# Changes to a minibinder against RPABC3

The target is subunit RPABC3 of DNA-directed RNA polymerases I, II, and III, from Mesangiospermae.

Target sequence: MVDFLFDDIFTIEKVDPDGKKFDKVSRIVAQSEKRGVLLILDVNTEIYPMHEEEKFLMVLSPTLNWSGAPVAGKQGQVEQKSLADKFDYIMHGLLYKMSTAKGKSEYSKEGVKVEVYASFGGLQMMLKGDPTSCTKFKIDQNMFLLIRKLI

Starting binder sequence: MLVPRGPKMVIEISVEDGEVRVTPAEGERGPEDYDHPATQIVKLPDGRTVVVTQNPVDPEEREVRVEVLPPQ

Structure prediction before any mutation:
């Protein structure tokens, strides 16, 4: 069975807080309400508008196959139920960096955070949260980022 | 176009007069953004699906490919 690497609902707090670098891409700052995970993400907002206070579901998954089969060929995916069918905006990229504050305090105490960085063809993601939210990530992992807007 | 390994580029996507346009934009990325396959898949409000792929397996034929799939 394919397990998600991460899933949560985010509320957008800021759009382009440091100004725009690209005309059709925006950097969003969002936070999950249940887990307090901070997300910073580059999005093609010209075709997928994102505004402050909007909510979205985000999933990180190693595959698009709902039945657990890896995404292999270009055409075989259409014949099975795909995770992509449930989302509106999908990027595939690479997790390239993880940072943890791992001293001798390995307990879940305040102050211990994990930062996870990924690139989707140059569009950057950073997740920051408690270690319990980030247990399934591995450096050099290819993954899909899937977004669906909520009302 | 033959692009050296690790161009610092971001792909912008838009729809103009119903036509999908893909525009590379130059920027800087860290060394962790070296060549790897990347894909963007976006469902448009009219039901079409845009698939943009970059940095294919053959780096000498690296190009941005755009597919526009009809509504399902």
């Amino acid at each position: 069975m394919v397990d998600f690497l991460f899933d949560d609902i985010f509320t957008i707090e800021k759009v382009d807080p440091d100004g725009k670098k690209f005309d059709k891409v925006s950097r969003i700052v969002a936070q999950s309400e249940k887990r307090g995970v901070l997300l910073i993400l580059d999005v093609n907002t010209e075709i997928y508008p994102m505004h402050e206070e909007e909510k979205f579901l985000m999933v990180l998954s190693p595959t698009l196959n709902w039945s657990g089969a890896p995404v292999a060929g270009k055409q075989g995916q259409v014949e099975q139920k795909s995770l992509a069918d449930k989302f509106d905006y999908i990027m595939h990229g690479l997790l390239y960096k993880m940072s943890t504050a791992k001293g001798k305090s390995e307990y879940s105490k305040e102050g211990v955070k994990v930062e996870v960085y990924a690139s989707f063809g140059g569009l950057q993601m950073m997740l920051k949260g408690d270690p319990t939210s980030c247990t399934k990530f591995k450096i050099d992992q290819n993954m899909f980022l899937l977004i669906r807007k909520l009302i | 176009m033959l692009v050296p390994r690790g161009p610092k580029m971001v792909i912008e996507i838009s729809v103009e007069d119903g036509e999908v346009r893909v525009t590379p934009a130059e920027g800087e990325r860290g060394p962790e953004d070296y060549d790897h396959p990347a894909t963007q898949i976006v469902k448009l409000p009219d039901g079409r699906t845009v698939v943009v792929t970059q940095n294919p397996v053959d780096p000498e034929e690296r190009e941005v490919r755009v597919e526009v799939l009809p509504p399902q």

All structures and effects described here come from computation, and none has been measured in an experiment.

## Ala25Ile

Binder Ala25, on strand 3, rests against target Phe22. With isoleucine here, the variant scores level with the starting design, which remains the incumbent. Ile25 meets the same ring, so the extra hydrophobic bulk seems tolerated without adding anything.

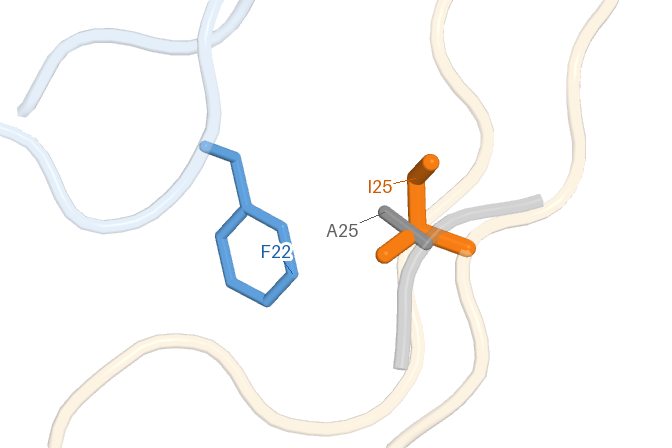
Ala25Ile beside target Phe22, with the old side chain in gray, the new one in orange and target residues in blue. Throughout, dashed lines are the polar contacts of just the one model drawn; the description keeps to bonds found in a majority of the models.

## Val10Glu

Binder Val10, on strand 2, lies against target Phe22 and Leu123. The glutamate variant is predicted to bind far more weakly. It cannot be placed reliably on the target, probably because burying a carboxylate between two hydrophobic side chains is costly.

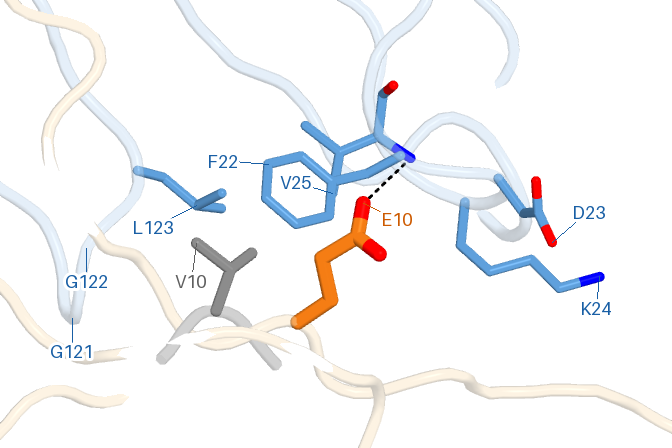
Val10Glu with target Phe22, Leu123 and their neighbors.

## Glu12Trp and Gly27Gln

Binder Glu12, on strand 2, hydrogen-bonds to the backbone of target Asp23 and Lys24 and lies along Lys24. The binder's loop residue Gly27 grazes target Lys21 and Phe22. Together, the changes score below the incumbent.

Trp12 contacts target Phe22, Lys24 and Val25, and Gln27 reaches Phe22, but the glutamate's hydrogen bonds are gone. Binder Ser14 gains target Glu46, while binder Val10 loses Phe22 and binder Ile11 and Ile13 lose target Asn44. The added bulk may shift strand 2 out of place.

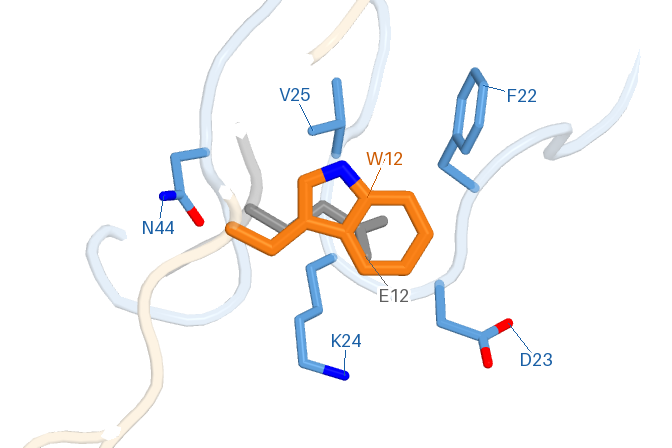
Glu12Trp with target Phe22, Asp23, Lys24, Val25 and Asn44.

## Asp33Leu and Ala38Lys

Binder Asp33, in a loop, has no consistent target contact, and Ala38, on strand 4, brushes target His92, Phe120 and Gly121. The predicted effect of the pair is negative. Leu33 finds no partner, while Lys38 meets target Gly93 and Gly121, and binder His36 loses Gly93. The lysine may crowd the histidine, though neither change is tested alone.

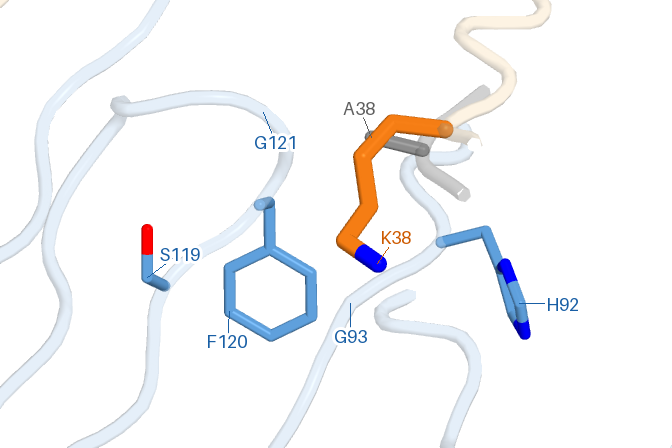
Ala38Lys with target His92, Gly93 and Ser119 to Gly121.

## Glu32Asp

Binder Glu32 reaches from a loop to target Tyr96. Shortening it to aspartate leaves predicted binding about the same, and the incumbent stays. Asp32 makes no lasting contact, which suggests that touching Tyr96 is worth little.

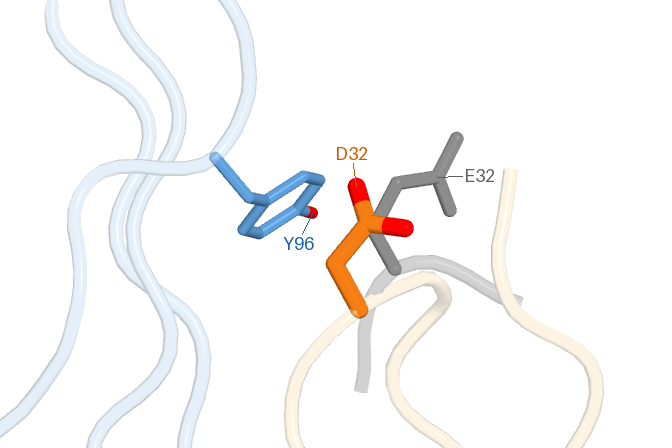
Glu32Asp with target Tyr96.

## Val15Thr and Gly27Trp

Binder Val15, on strand 2, lightly touches target Ile47, and binder Gly27 sits at the edge of target Lys21 and Phe22. This variant comes out behind in the prediction. Its placement is uncertain, so contacts cannot show whether the polar threonine or the bulky tryptophan is responsible.

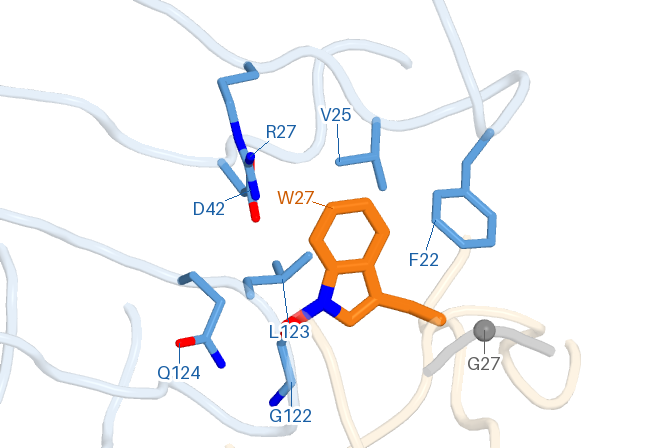
Gly27Trp with target residues including Phe22, Arg27 and Leu123.

## Ala25Glu and Ile41Val

Binder Ala25 touches target Phe22, while binder Ile41, on strand 4, pairs its backbone with target Ile90 and leans on that residue. The two changes are predicted to diminish binding sharply. No dependable binding pose emerges. A charge beside Phe22, thinner packing against Ile90, or both could account for the drop.

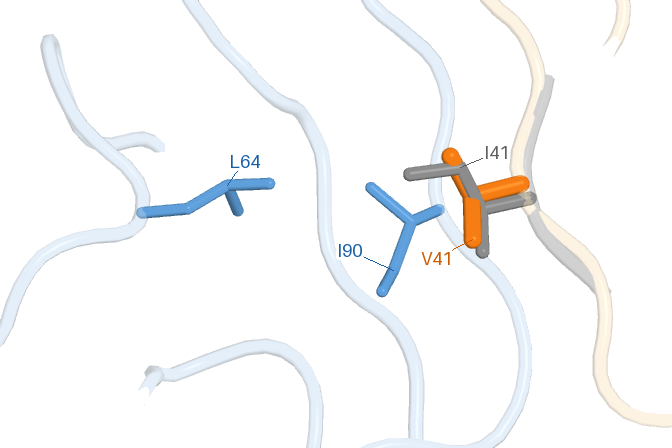
Ile41Val with target Leu64 and Ile90.

## Glu12Asp and Ser14Thr

Binder Glu12 and Ser14 both contact target Lys24, and Glu12 also bonds to the target backbone at Asp23 and Lys24. The variant is predicted to bind more weakly. Both new residues still touch Lys24, but those hydrogen bonds disappear. Binder Val10 and Ala25 also lose target Phe22, and binder Ile13 loses target Asn44. Aspartate keeps the charge but probably lacks the reach, although threonine may share the blame.

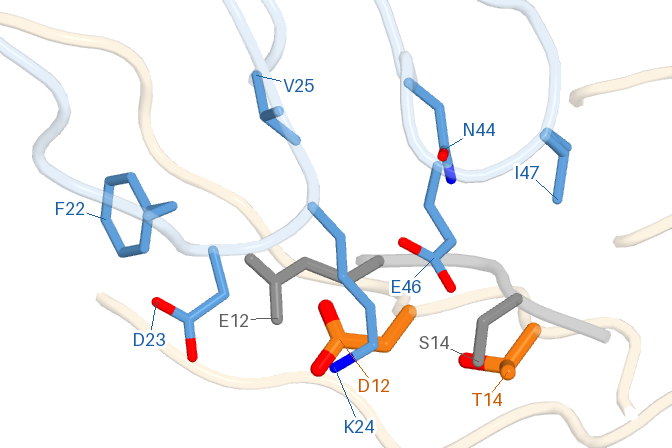
Glu12Asp and Ser14Thr with target residues including Asp23, Lys24 and Asn44.

## Ser14Lys

Binder Ser14, on strand 2, sits against target Lys24. A lysine here scores far below the incumbent. The model finds no convincing placement, plausibly because a long, positive side chain crowds and repels Lys24.

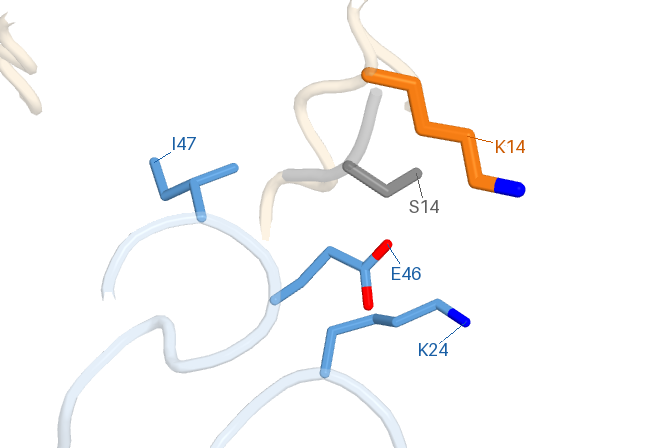
Ser14Lys with target Lys24, Glu46 and Ile47.

## Val42Glu

Binder Val42, on strand 4, nestles against target Ile47 and Tyr89. Glutamate is predicted to diminish binding. The pose becomes unreliable, and the likely reason is that a charge suits this hydrophobic patch poorly.

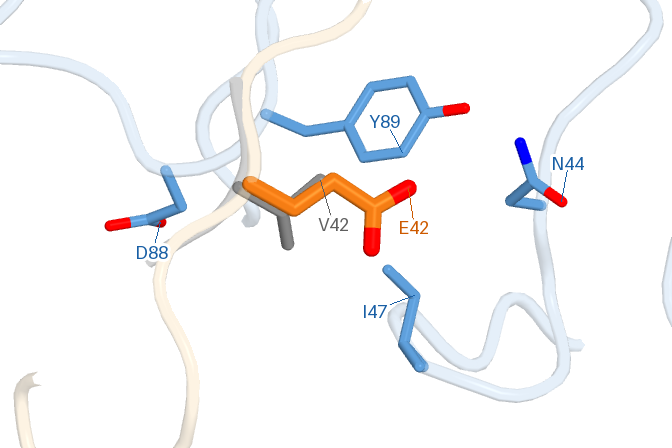
Val42Glu overlaid on the earlier design's pose, with target Asn44, Ile47, Asp88 and Tyr89.

## Pro59Asp

Binder Pro59 lies in a loop with no regular target contact. The aspartate variant comes out ahead in the prediction and becomes the incumbent. Asp59 also stays clear of the target, although binder Tyr34 now meets target Ser119. Any benefit is presumably indirect, perhaps through loop flexibility or overall charge.

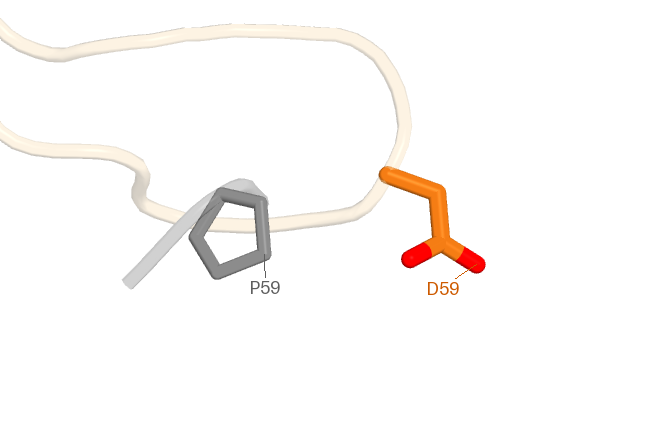
Pro59Asp, with the earlier binder overlaid on the variant's pose and no target residue near enough to draw.

## Glu26Trp and Arg29Tyr

Both binder positions lie in a loop, where Glu26 skims target Phe22 and Arg29 has no stable target partner. The variant is predicted to bind more tightly, and both changes join Asp59 in the incumbent.

Trp26 still only skims Phe22, and Tyr29 remains unengaged. Elsewhere, binder Pro4 gains a backbone hydrogen bond to target Arg27 and contacts with target Tyr117 and Gln124. The changed residues' own contacts do not explain the gain.

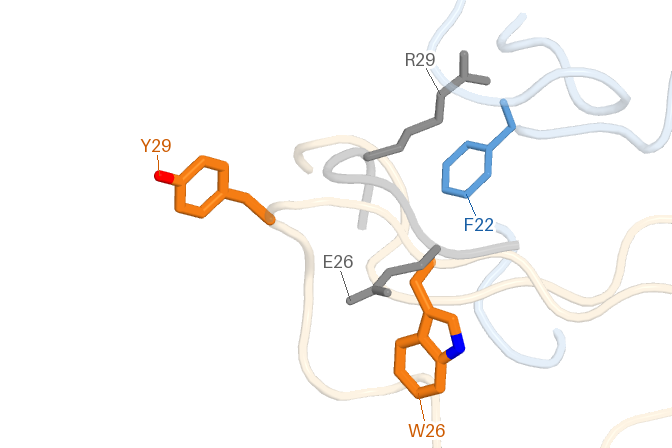
Glu26Trp and Arg29Tyr with target Phe22, the earlier binder overlaid on the variant's pose.

## Trp26Tyr and Arg62Ile

Binder Trp26 has marginal contact with target Phe22, and binder Arg62, on strand 6, has no persistent contact. The predicted effect is positive, and this variant becomes the incumbent.

Neither new side chain engages the target more than its predecessor. Binder Pro4 loses its recent contacts, while binder Asp33 hydrogen-bonds to target Gln124, and binder Tyr34 and Gln40 meet target Gly121 and Leu123 respectively. The binder may settle differently, but neither change can be credited alone.

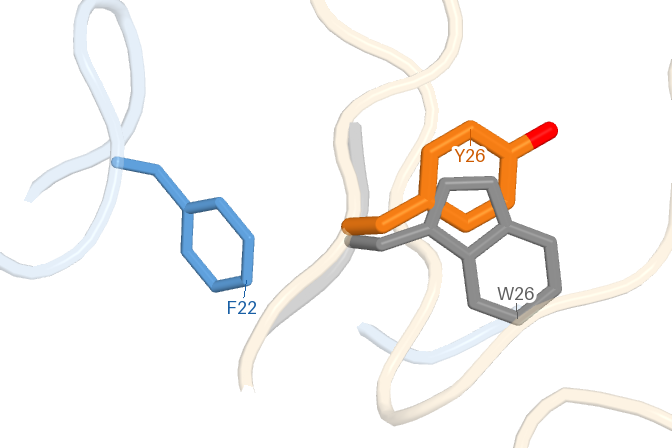
Trp26Tyr with target Phe22.

## His36Glu and Ala38Gly

In the incumbent, the binder's loop residue His36 fits against target Gly93, Leu94, Ser119 and Phe120, and hydrogen-bonds to Ser119 and to the backbone of Ser119 and Gly121. Binder Ala38 grazes target His92, Phe120 and Gly121. The variant scores below the incumbent.

Glu36 keeps only a hydrogen bond to Ser119, Gly38 remains marginal, and binder Asp33 loses its bonds to target Ser119 and Gln124. Losing a ring that both packs and hydrogen-bonds is a likely cause, though glycine may also loosen strand 4.

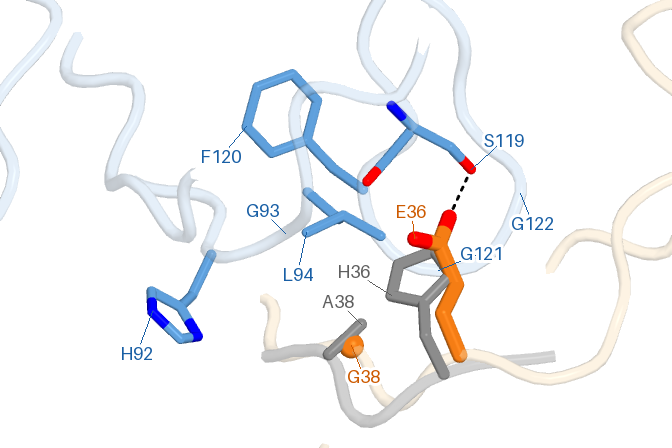
His36Glu and Ala38Gly with target His92 to Leu94 and Ser119 to Gly122.

## Tyr34Asn and Lys43Glu

Binder Tyr34, in a loop, touches target Gly121. Binder Lys43, on strand 4, lies against target Asp88, pairs backbones with it, and hydrogen-bonds to the backbone of target Ala84, Asp85 and Phe87. The pair comes out behind in the prediction.

Asn34 keeps its contact. Glu43 retains the backbone pairing, but loses the other hydrogen bonds and puts a negative charge near Asp88. Binder Val42 gains target Tyr48, while binder His36 loses target Gly93. The charge reversal is the likelier cause, since lysine can donate hydrogen bonds to backbone carbonyls and a carboxylate cannot.

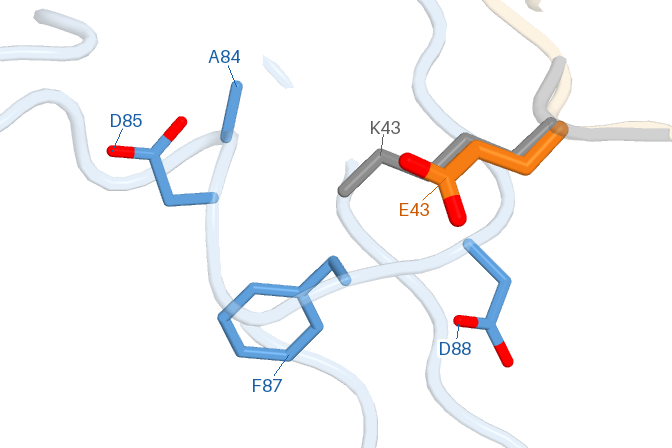
Lys43Glu with target Ala84, Asp85, Phe87 and Asp88.

## Gln40Leu and Gln54Leu

Binder Gln40, on strand 4, hydrogen-bonds to target Asn44 and touches target Leu123. Binder Gln54, on strand 5, rests on target Gly121 and bonds to its backbone. With two leucines, the design is predicted to bind more weakly.

Leu40 contacts target Met91 and Leu123, and Leu54 hardly reaches Gly121. Both glutamines' hydrogen bonds vanish, as do those from binder Asp33 to target Ser119 and Gln124. Hydrophobic contact apparently does not make up for this polar network.

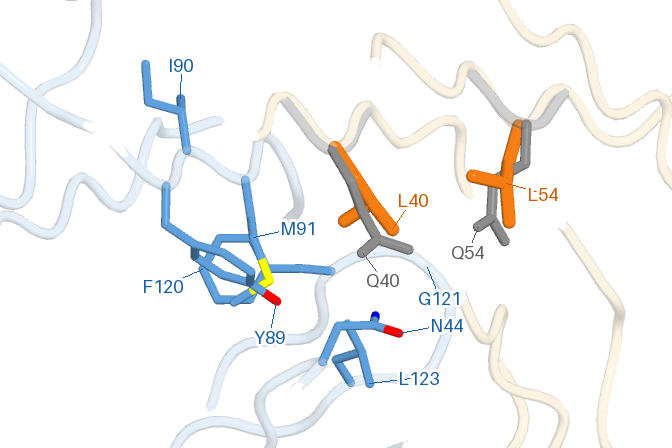
Gln40Leu and Gln54Leu with target residues including Asn44, Met91, Gly121 and Leu123.

## The resulting design

The best design carries Glu26Tyr, Arg29Tyr, Pro59Asp and Arg62Ile. It is predicted to bind far more tightly than the start, with a confidently modelled interface, although none of these four residues firmly contacts the target.

Final binder sequence: MLVPRGPKMVIEISVEDGEVRVTPAYGEYGPEDYDHPATQIVKLPDGRTVVVTQNPVDDEEIEVRVEVLPPQ

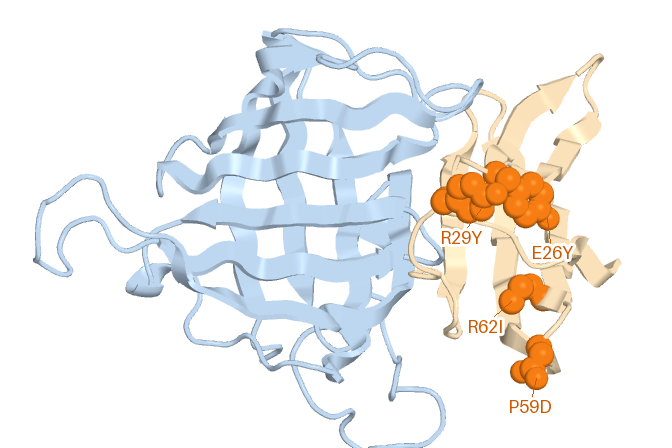
The whole final complex, with the target in pale blue, the binder in pale orange and side chains that differ from the start as orange spheres.

## What the predictions favor

The predictions favor a binder whose strand 4 pairs with the target backbone, joining binder Thr39, Ile41 and Lys43 to target His92, Ile90 and Asp88. Nonpolar side chains suit binder position 10, against target Phe22 and Leu123, and position 42, against target Ile47 and Tyr89. Binder position 25 accepts alanine or isoleucine.

Around this core, the favored binder residues are polar: Glu12 to reach the backbone at target Lys24, a small Ser14 beside it, His36 at target Ser119, Lys43 near target Asp88, and glutamines at 40 and 54 for target Asn44 and Gly121. Most of these preferences are inferred from paired changes.

The clearest things to avoid are glutamate at binder positions 10 and 42 and lysine at 14. Trading hydrogen bonds for bulk also fares poorly. The predicted gains come from keeping the interface residues and changing positions at or beyond its edge.